A tryptophan in a target loop stood out at this site, which also took in other loop residues and a largely hydrophobic helical stretch. The target was a 4Fe-4S ferredoxin iron-sulfur binding domain-containing protein from Bacteroidaceae, and the binder was a nanobody. All structures and binding effects here were computed, not measured.

Target: MLLYFSGTGNSRWVANSLAKLLNERVCALLDVAARPSLFDLKEGEALGFVFPVYAWGPPVLVTDILAKLQAKQVPSYVYFVCTCGDDTGKTAAIFSRAVQEKGWMCRAGFSVIMPETYVCLPGFDVDPKDKERKKLREAVGRIEEIARYVAGRAEKEDCNEGGFPWVKSYLIRPLFNRFMTSAESFHVTAACISCGKCVTACPLQNVRLEKGRPVWGKDCAMCLSCYHHCPKHAVAYGNLTKKKGQYTLD

Starting nanobody: QVQLQESGGGSVQAGGSLTLSCAASGYTDSHILEGWFRQAPGKENEGVAAIRGDGGGTTYADSVKGRFTISRDNAKDTVYLRMNSLKPEDTAIYYCASLTRDRDSGSTNVYWGQGTQVTVSS

Predicted complex (target, then binder):
């Protein structure tokens, strides 16, 4: 069974591709959180988590939902696959500790390089289309490799940590999580056509239409799904995203 | 490459004030975050204060909130930590750090200063 969280489609695509190769079922992690009966892990069934790297670690909502999952027996094989635009930092250590804290054991972890999605700071933007296409082509072979490891029940950590992984994940990540995850800077430009796609795109149901204009609540994962799925590029974050691109993966 | 030079450390009595400076040079890419970290004897590193590279705000550790102020002089590429109402618990080596984004490679890089000692006596 594969459980995924995805904002722009990268981790959903990876989860679906793995599930097809492994002949395994897949479910959105947020659907399980809303309907716990969807999580009915069979005896001997592997449990995989697929999620993007946020601030050099798993998204906080992923580890929060993980902590609340209830299984009738300890899963025999727990693994993760994280998607990143560059590097993971200590994502494997952070996620494995969260698994261990509920009495389970993370047996394997992998990273997959996917197209960039973060746009809310200077120096960040989506990839150029040629780089995007190259990353997507290379990801196919990487997913096939990961599927072979998982089918063989490998006990392996194979993540691209990058430079200064301890500093990024244990010193900088807490600062990111404290003050760079605010939805207050989200707004729409005059290009908004009141279509509501940002409302349906929000995995936390944190966006609603008021008088034909989207309004963001306080419960934001900074997944940027609303920004990337806007058909008019009308969703903006402060003054930073005006000249930046959009990216989704179906 | 980016170089960070701290200054302003020293010894002061409890209740006193110090201002740390971090002069930056060699920025060729966007800087995401600048901040101060400290390591007290026998303790792990902790974040003290940070300022966003886009001017979007500041944050503080709970232990220093209301006593410390981080600011930036963009003309001088210098970050300041003004420390008021100092306590013996603030005794540590203080490090300036910068997080940058290389636009071409997409790499995120971390740069550190050499550290400056702050000693607060009771």
């Amino acid at each position: 069974m594969l459980l995924y969280f995805s904002g722009t489609g990268n981790s959903r695509w990876v989860a679906n591709s793995l599930a097809k190769l492994l002949n395994e079922r897949v479910c959105a992690l947020l659907d399980v959180a809303a309907r716990p009966s969807l999580f009915d892990l069979k005896e001997g069934e592997a449990l995989g988590f697929v999620f993007p790297v946020y601030a050099w670690g798993p998204p906080v909502l992923v580890t929060d939902i993980l902590a609340k999952l209830q299984a009738k027996q300890v899963p025999s094989y727990v693994y993760f696959v994280c998607t990143c635009g560059d590097d993971t930092g200590k994502t494997a250590a952070i996620f494995s500790r969260a698994v261990q804290e509920k009495g389970w054991m993370c047996r394997a972890g992998f990273s997959v390089i996917m197209p960039e999605t973060y746009v809310c700071l200077p120096g960040f933007d989506v990839d150029p289309k040629d780089k995007e296409r190259k990353k997507l082509r290379e990801a196919v072979g990487r997913i096939e490799e990961i599927a072979r490891y998982v089918a063989g029940r490998a006990e392996k950590e194979d993540c691209n940590e990058g430079g200064f992984p301890w500093v990024k994940s244990y010193l900088i990540r807490p600062l990111f999580n404290r003050f760079m995850t605010s939805a207050e800077s989200f707004h729409v430009t005059a290009a908004c056509i009141s279509c509501g796609k940002c409302v349906t795109a929000c995995p936390l149901q944190n966006v609603r239409l008021e008088k034909g204009r989207p309004v963001w609540g306080k419960d934001c994962a900074m997944c940027l799904s609303c920004y990337h799925h806007c058909p008019k590029h009308a969703v903006a974050y402060g003054n930073l995203t005006k000249k930046k691109g959009q990216y989704t993966l179906d | 490459q980016v170089q960070l030079q701290e200054s302003g450390g020293g010894s002061v009595q409890a209740g006193g004030s110090l201002t740390l400076s971090c002069a930056a040079s060699g920025y060729t890419d966007s800087h995401i975050l600048e901040g101060w970290f400290r390591q007290a004897p026998g303790k792990e590193n902790e974040g003290v204060a940070a300022i966003r590279g886009d001017g979007g705000g500041t944050t503080y550790a709970d232990s220093v909130k209301g006593r410390f102020t981080i600011s930036r002089d963009n003309a001088k590429d210098t970050v300041y930590l003004r420390m008021n109402s100092l306590k013996p618990e603030d005794t540590a080596i203080y490090y300036c750090a910068s997080l940058t984004r290389d636009r071409d490679s997409g790499s995120t890089n971390v740069y550190w200063g050499q550290g400056t000692q702050v000693t607060v006596s009771s």

Numbering is sequential along each chain, with no antibody scheme. Initially, the binder's CDR1 lay against the target's Leu121–Phe124 loop and Phe179. CDR3 reached that tryptophan, Trp56, along with Glu116 and Phe164, while framework residues covered the target's Leu171 and paired with Arg178.

The S30E/I32V variant outperformed the starting design in predicted binding and was kept. Binder Ser30 had rested on target Pro122; glutamate also reached Gly123 and hydrogen-bonded to its backbone. The smaller Val32 retained isoleucine's contacts with target Leu121 and Phe124. Either mutation could have supplied the gain.

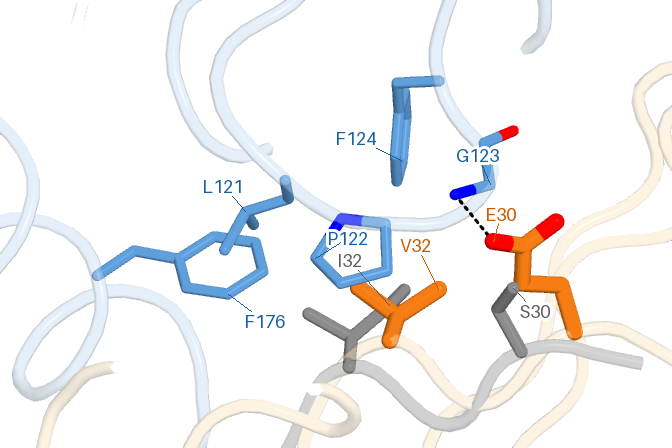
S30E/I32V near target Leu121–Phe124, with old side chains gray, new ones orange and target residues blue. Dashes in these pictures mark polar contacts in a single prediction; the text goes by what most predictions agree on, which may be fewer bonds.

With E30V/H31L, the binder was predicted to bind more readily, and this became the best design so far. Val30 gave up the hydrogen bond but stayed against target Pro122 and Gly123, suggesting that nonpolar contact sufficed there. Leu31, like histidine, only grazed Pro122. Elsewhere, binder Thr108 gained a hydrogen bond to target Lys168.

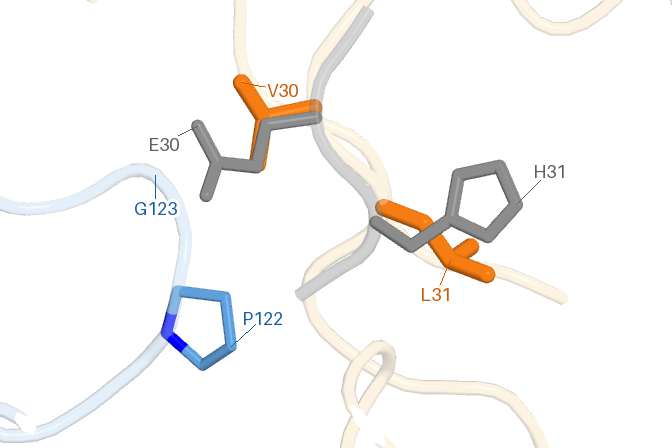
E30V/H31L beside target Pro122 and Gly123.

With S105T/V110I in place, the binder roughly matched the best design so far in predicted binding, so neither mutation was kept. Position 105 hardly met the target either way. Ile110 held valine's contacts with target Phe164 and Val167 but traded Lys168 for Ile172, and binder Thr108 lost its backbone hydrogen bond to Lys168. The extra carbon seemed to rearrange contacts without net benefit.

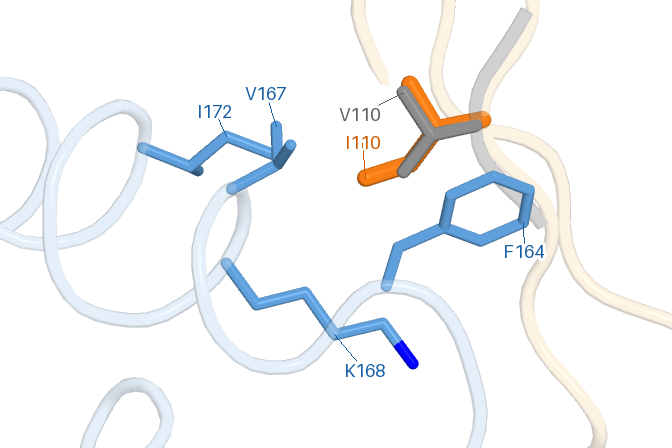
V110I among target Phe164, Val167, Lys168 and Ile172.

V32K/L33Y sent predicted binding far below the best design so far. Binder Val32 had sat against target Leu121 and Phe124, and Leu33 against Phe176. The variant could not be placed reliably, so its contacts were unknown. A charge or hydroxyl facing those greasy side chains was a plausible cause.

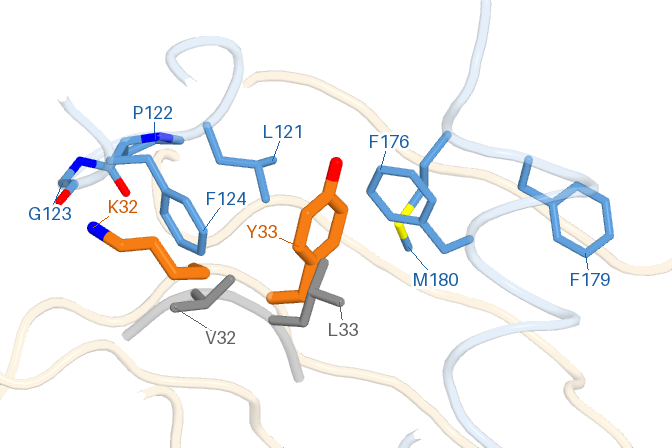
V32K/L33Y with target Leu121, Phe124 and Phe176.

V30F/R101N was expected to weaken binding sharply. Binder Arg101 had formed a salt bridge with target Glu116, hydrogen-bonded to the Gly123 backbone and leaned on Phe124. Short, neutral asparagine kept the latter two but lost the bridge. Phe30 also lost valine's contact with target Pro122, so both mutations may have hurt.

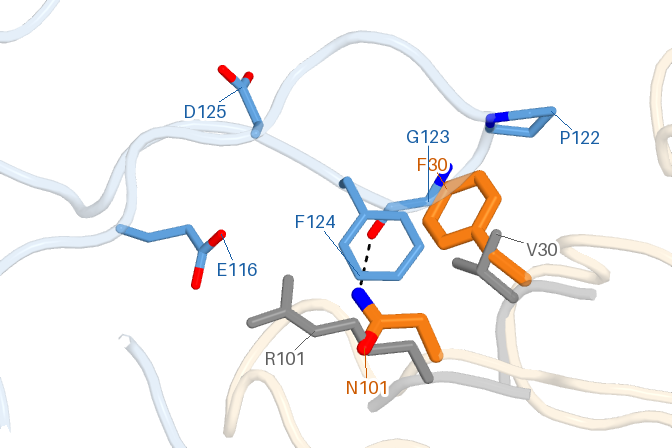
V30F/R101N near target Glu116, Pro122, Gly123 and Phe124.

In the R101Q/T108W variant, modelled recognition was far poorer than in the best design so far, and no dependable pose emerged. Glutamine removed the charge that had paired with target Glu116. Tryptophan replaced a small threonine that had touched target Trp56 and hydrogen-bonded to Lys168, and may simply have been too big.

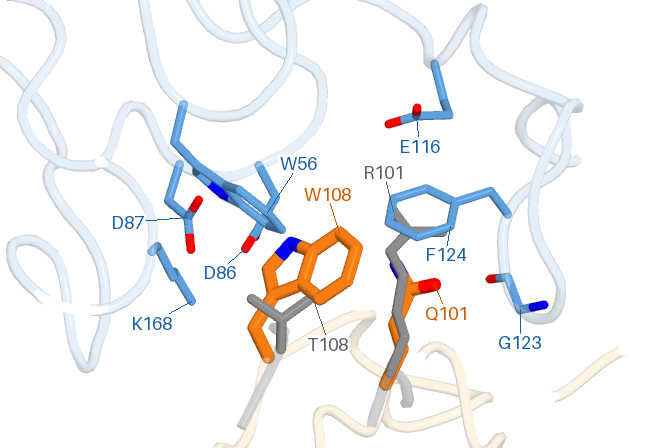
R101Q/T108W laid onto the earlier design's pose, near target Trp56, Glu116 and Lys168.

The L33F/R103T variant's predicted binding beat the best design so far, and both mutations were carried forward. Phe33 kept leucine's contact with target Phe176 and added Ile172, as a broad nonpolar ring might on a hydrophobic helix. Thr103 settled against target Gly123, whereas arginine had found no lasting partner. Either could have helped.

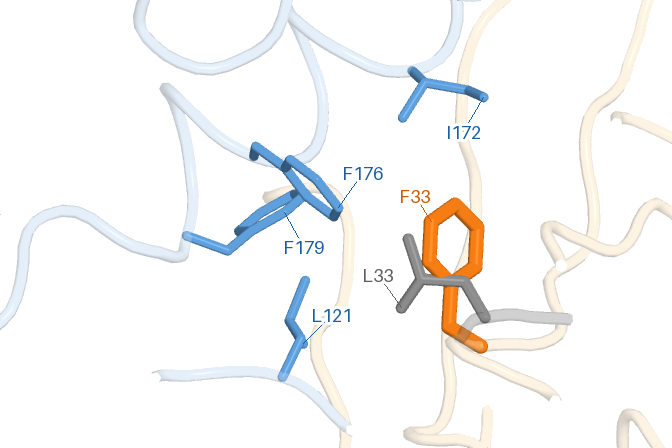
L33F against target Ile172 and Phe176.

Carrying L99E/V110E, the binder was predicted to bind much less readily. Glu99 still lay against target Trp56, as leucine had. Glu110 lost valine's contacts with target Phe164 and Val167, touching Lys168 and Ile172 instead. Carboxylates are costly to strip of water, and these mostly nonpolar surroundings probably offered little in return.

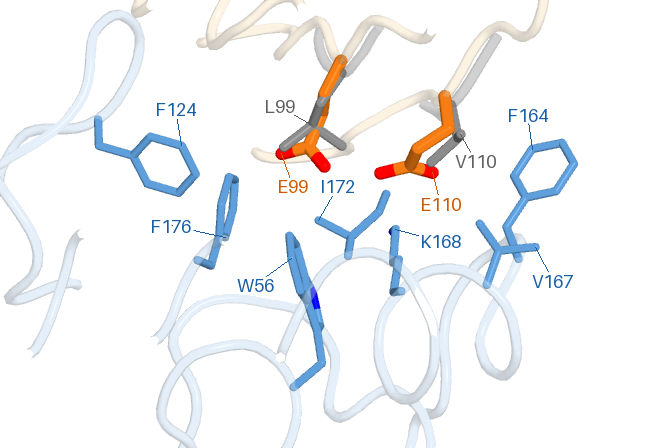
L99E/V110E near target Trp56, Phe164, Val167 and Lys168.

With R101N/S105E in place, the binder underperformed the best design so far in predicted binding. Asn101 again kept target Gly123 and Phe124 but lost the Glu116 salt bridge. Glu105 made no stable contact, where serine had brushed target Asp86 and Lys131. New hydrogen bonds from binder Thr103 did not make up the difference. Losing Arg101 was the common thread in three weaker variants, though it was never tested alone.

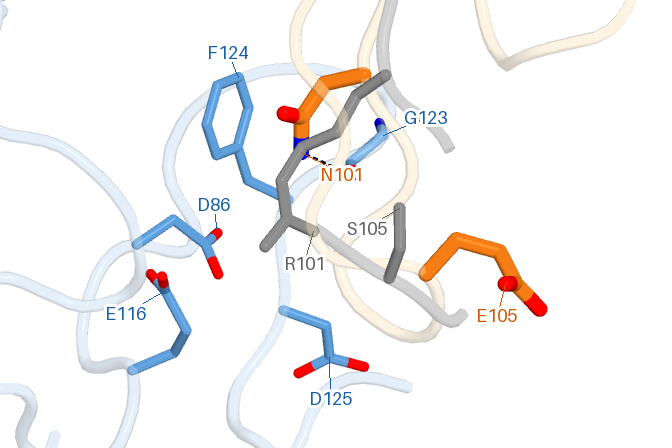
R101N/S105E near target Asp86, Glu116, Gly123 and Phe124.

L99W/T103I took predicted binding steeply down. Trp99 added target Phe124 and Phe176 to leucine's Trp56 contact, while Ile103 lost threonine's hold on Gly123. Binder Asp104 and Thr108 lost backbone hydrogen bonds to target Lys131 and Lys168, respectively. The big ring may have gained its contacts by displacing the rest of CDR3.

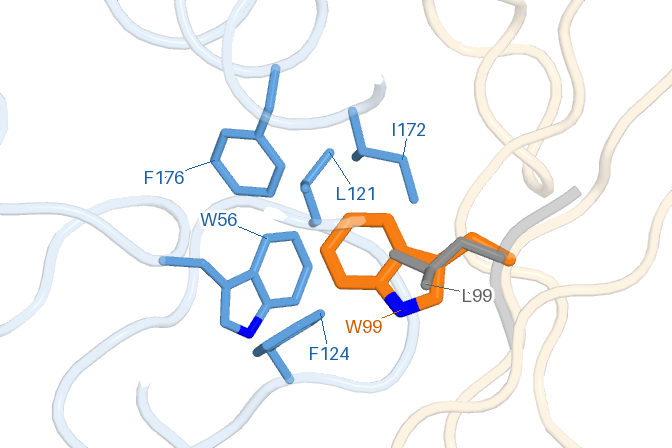
L99W among target Trp56, Phe124 and Phe176.

V32I/V110I was expected to weaken binding. Ile32 touched the same target residues as valine, Leu121 and Phe124, while Ile110 kept Phe164 and Val167 but lost Lys168. The contacts explained little. Since V110I had appeared in a neutral variant and I32V in an improved one, I would tentatively suspect position 32.

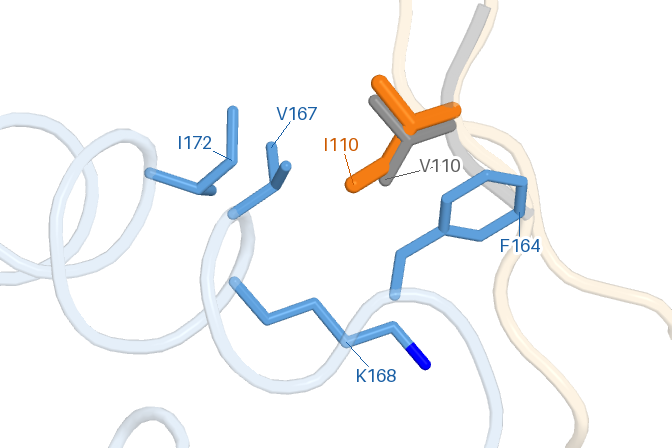
V110I beside target Phe164, Val167 and Lys168.

In the L99F/T103N variant, predicted recognition was poorer than in the best design so far. Phe99 reached target Phe124 and Ile172 as well as Trp56, but Asn103 only skimmed Gly123. As with Trp99, binder Thr108 lost its backbone hydrogen bond to target Lys168. Crowding again seemed plausible, although both aromatic substitutions had come with the loss of Thr103.

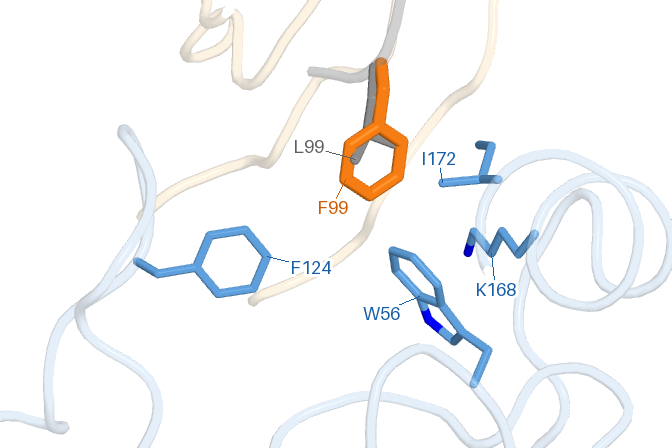
L99F among target Trp56, Phe124, Lys168 and Ile172.

The F33M/T59W variant's predicted binding paralleled the best design so far, and it was not adopted. Met33 kept target Phe176 but exchanged Ile172 for Met180. Trp59 retained threonine's contact with target Phe179, adding a hydrogen bond to its backbone and a contact with Met180. Binder Thr108 lost a hydrogen bond to Lys168, so gains and losses may have cancelled.

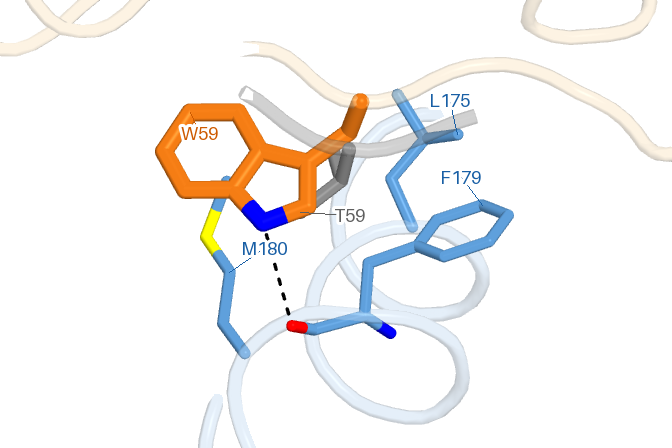
T59W near target Leu175, Phe179 and Met180.

With R52G/T108S, the binder was predicted to bind more readily, and both mutations were kept. Binder Arg52 had lain against target Leu121 and Leu240; glycine scarcely reached Leu121. Ser108 retained one hydrogen bond to target Lys168 but gave up the backbone bond and the Trp56 contact. Meanwhile, binder Ala50 met target Phe176, and Thr59 hydrogen-bonded to the Leu175 backbone. Removing a bulky, charged side chain perhaps let CDR2 settle against the helix, though neither mutation was isolated.

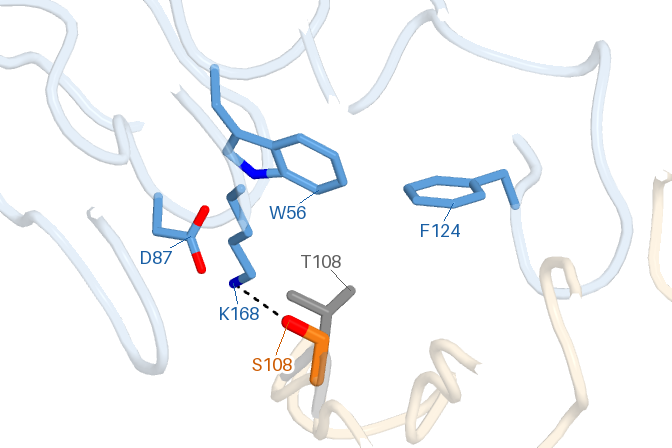
T108S near target Trp56 and Lys168.

That variant was the best overall, with a confidently modelled interface and predicted binding far better than the start.

Final nanobody: QVQLQESGGGSVQAGGSLTLSCAASGYTDVLVFEGWFRQAPGKENEGVAAIGGDGGGTTYADSVKGRFTISRDNAKDTVYLRMNSLKPEDTAIYYCASLTRDTDSGSSNVYWGQGTQVTVSS

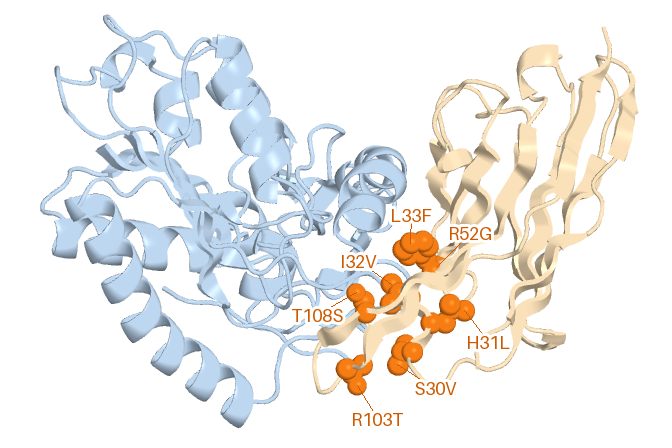
The final complex, with the target pale blue, the binder pale orange and side chains that differ from the start as orange spheres.

Since mutations came in pairs, the preferences at each position remained inferences. The predictions favored arginine at binder position 101, which ended up bridging target Glu116 and Asp86, and modest nonpolar side chains nearby: valines at 30 and 32 on the Leu121–Phe124 loop, Leu99 on Trp56, and Val110 on Phe164 and Val167. Binder Phe33 suited target Ile172 and Phe176. Small residues did well at 52, at 103 beside target Gly123, and at 108, where a hydroxyl could bond to Lys168. Binder Phe37 and Trp112 on target Leu171, and Asp62 paired with Arg178, were present at both start and finish but never varied.

The predictions argued against losing Arg101, putting charges at 32, 99 or 110, and placing large rings at 30, 99 or 108, even when a ring touched more of the target.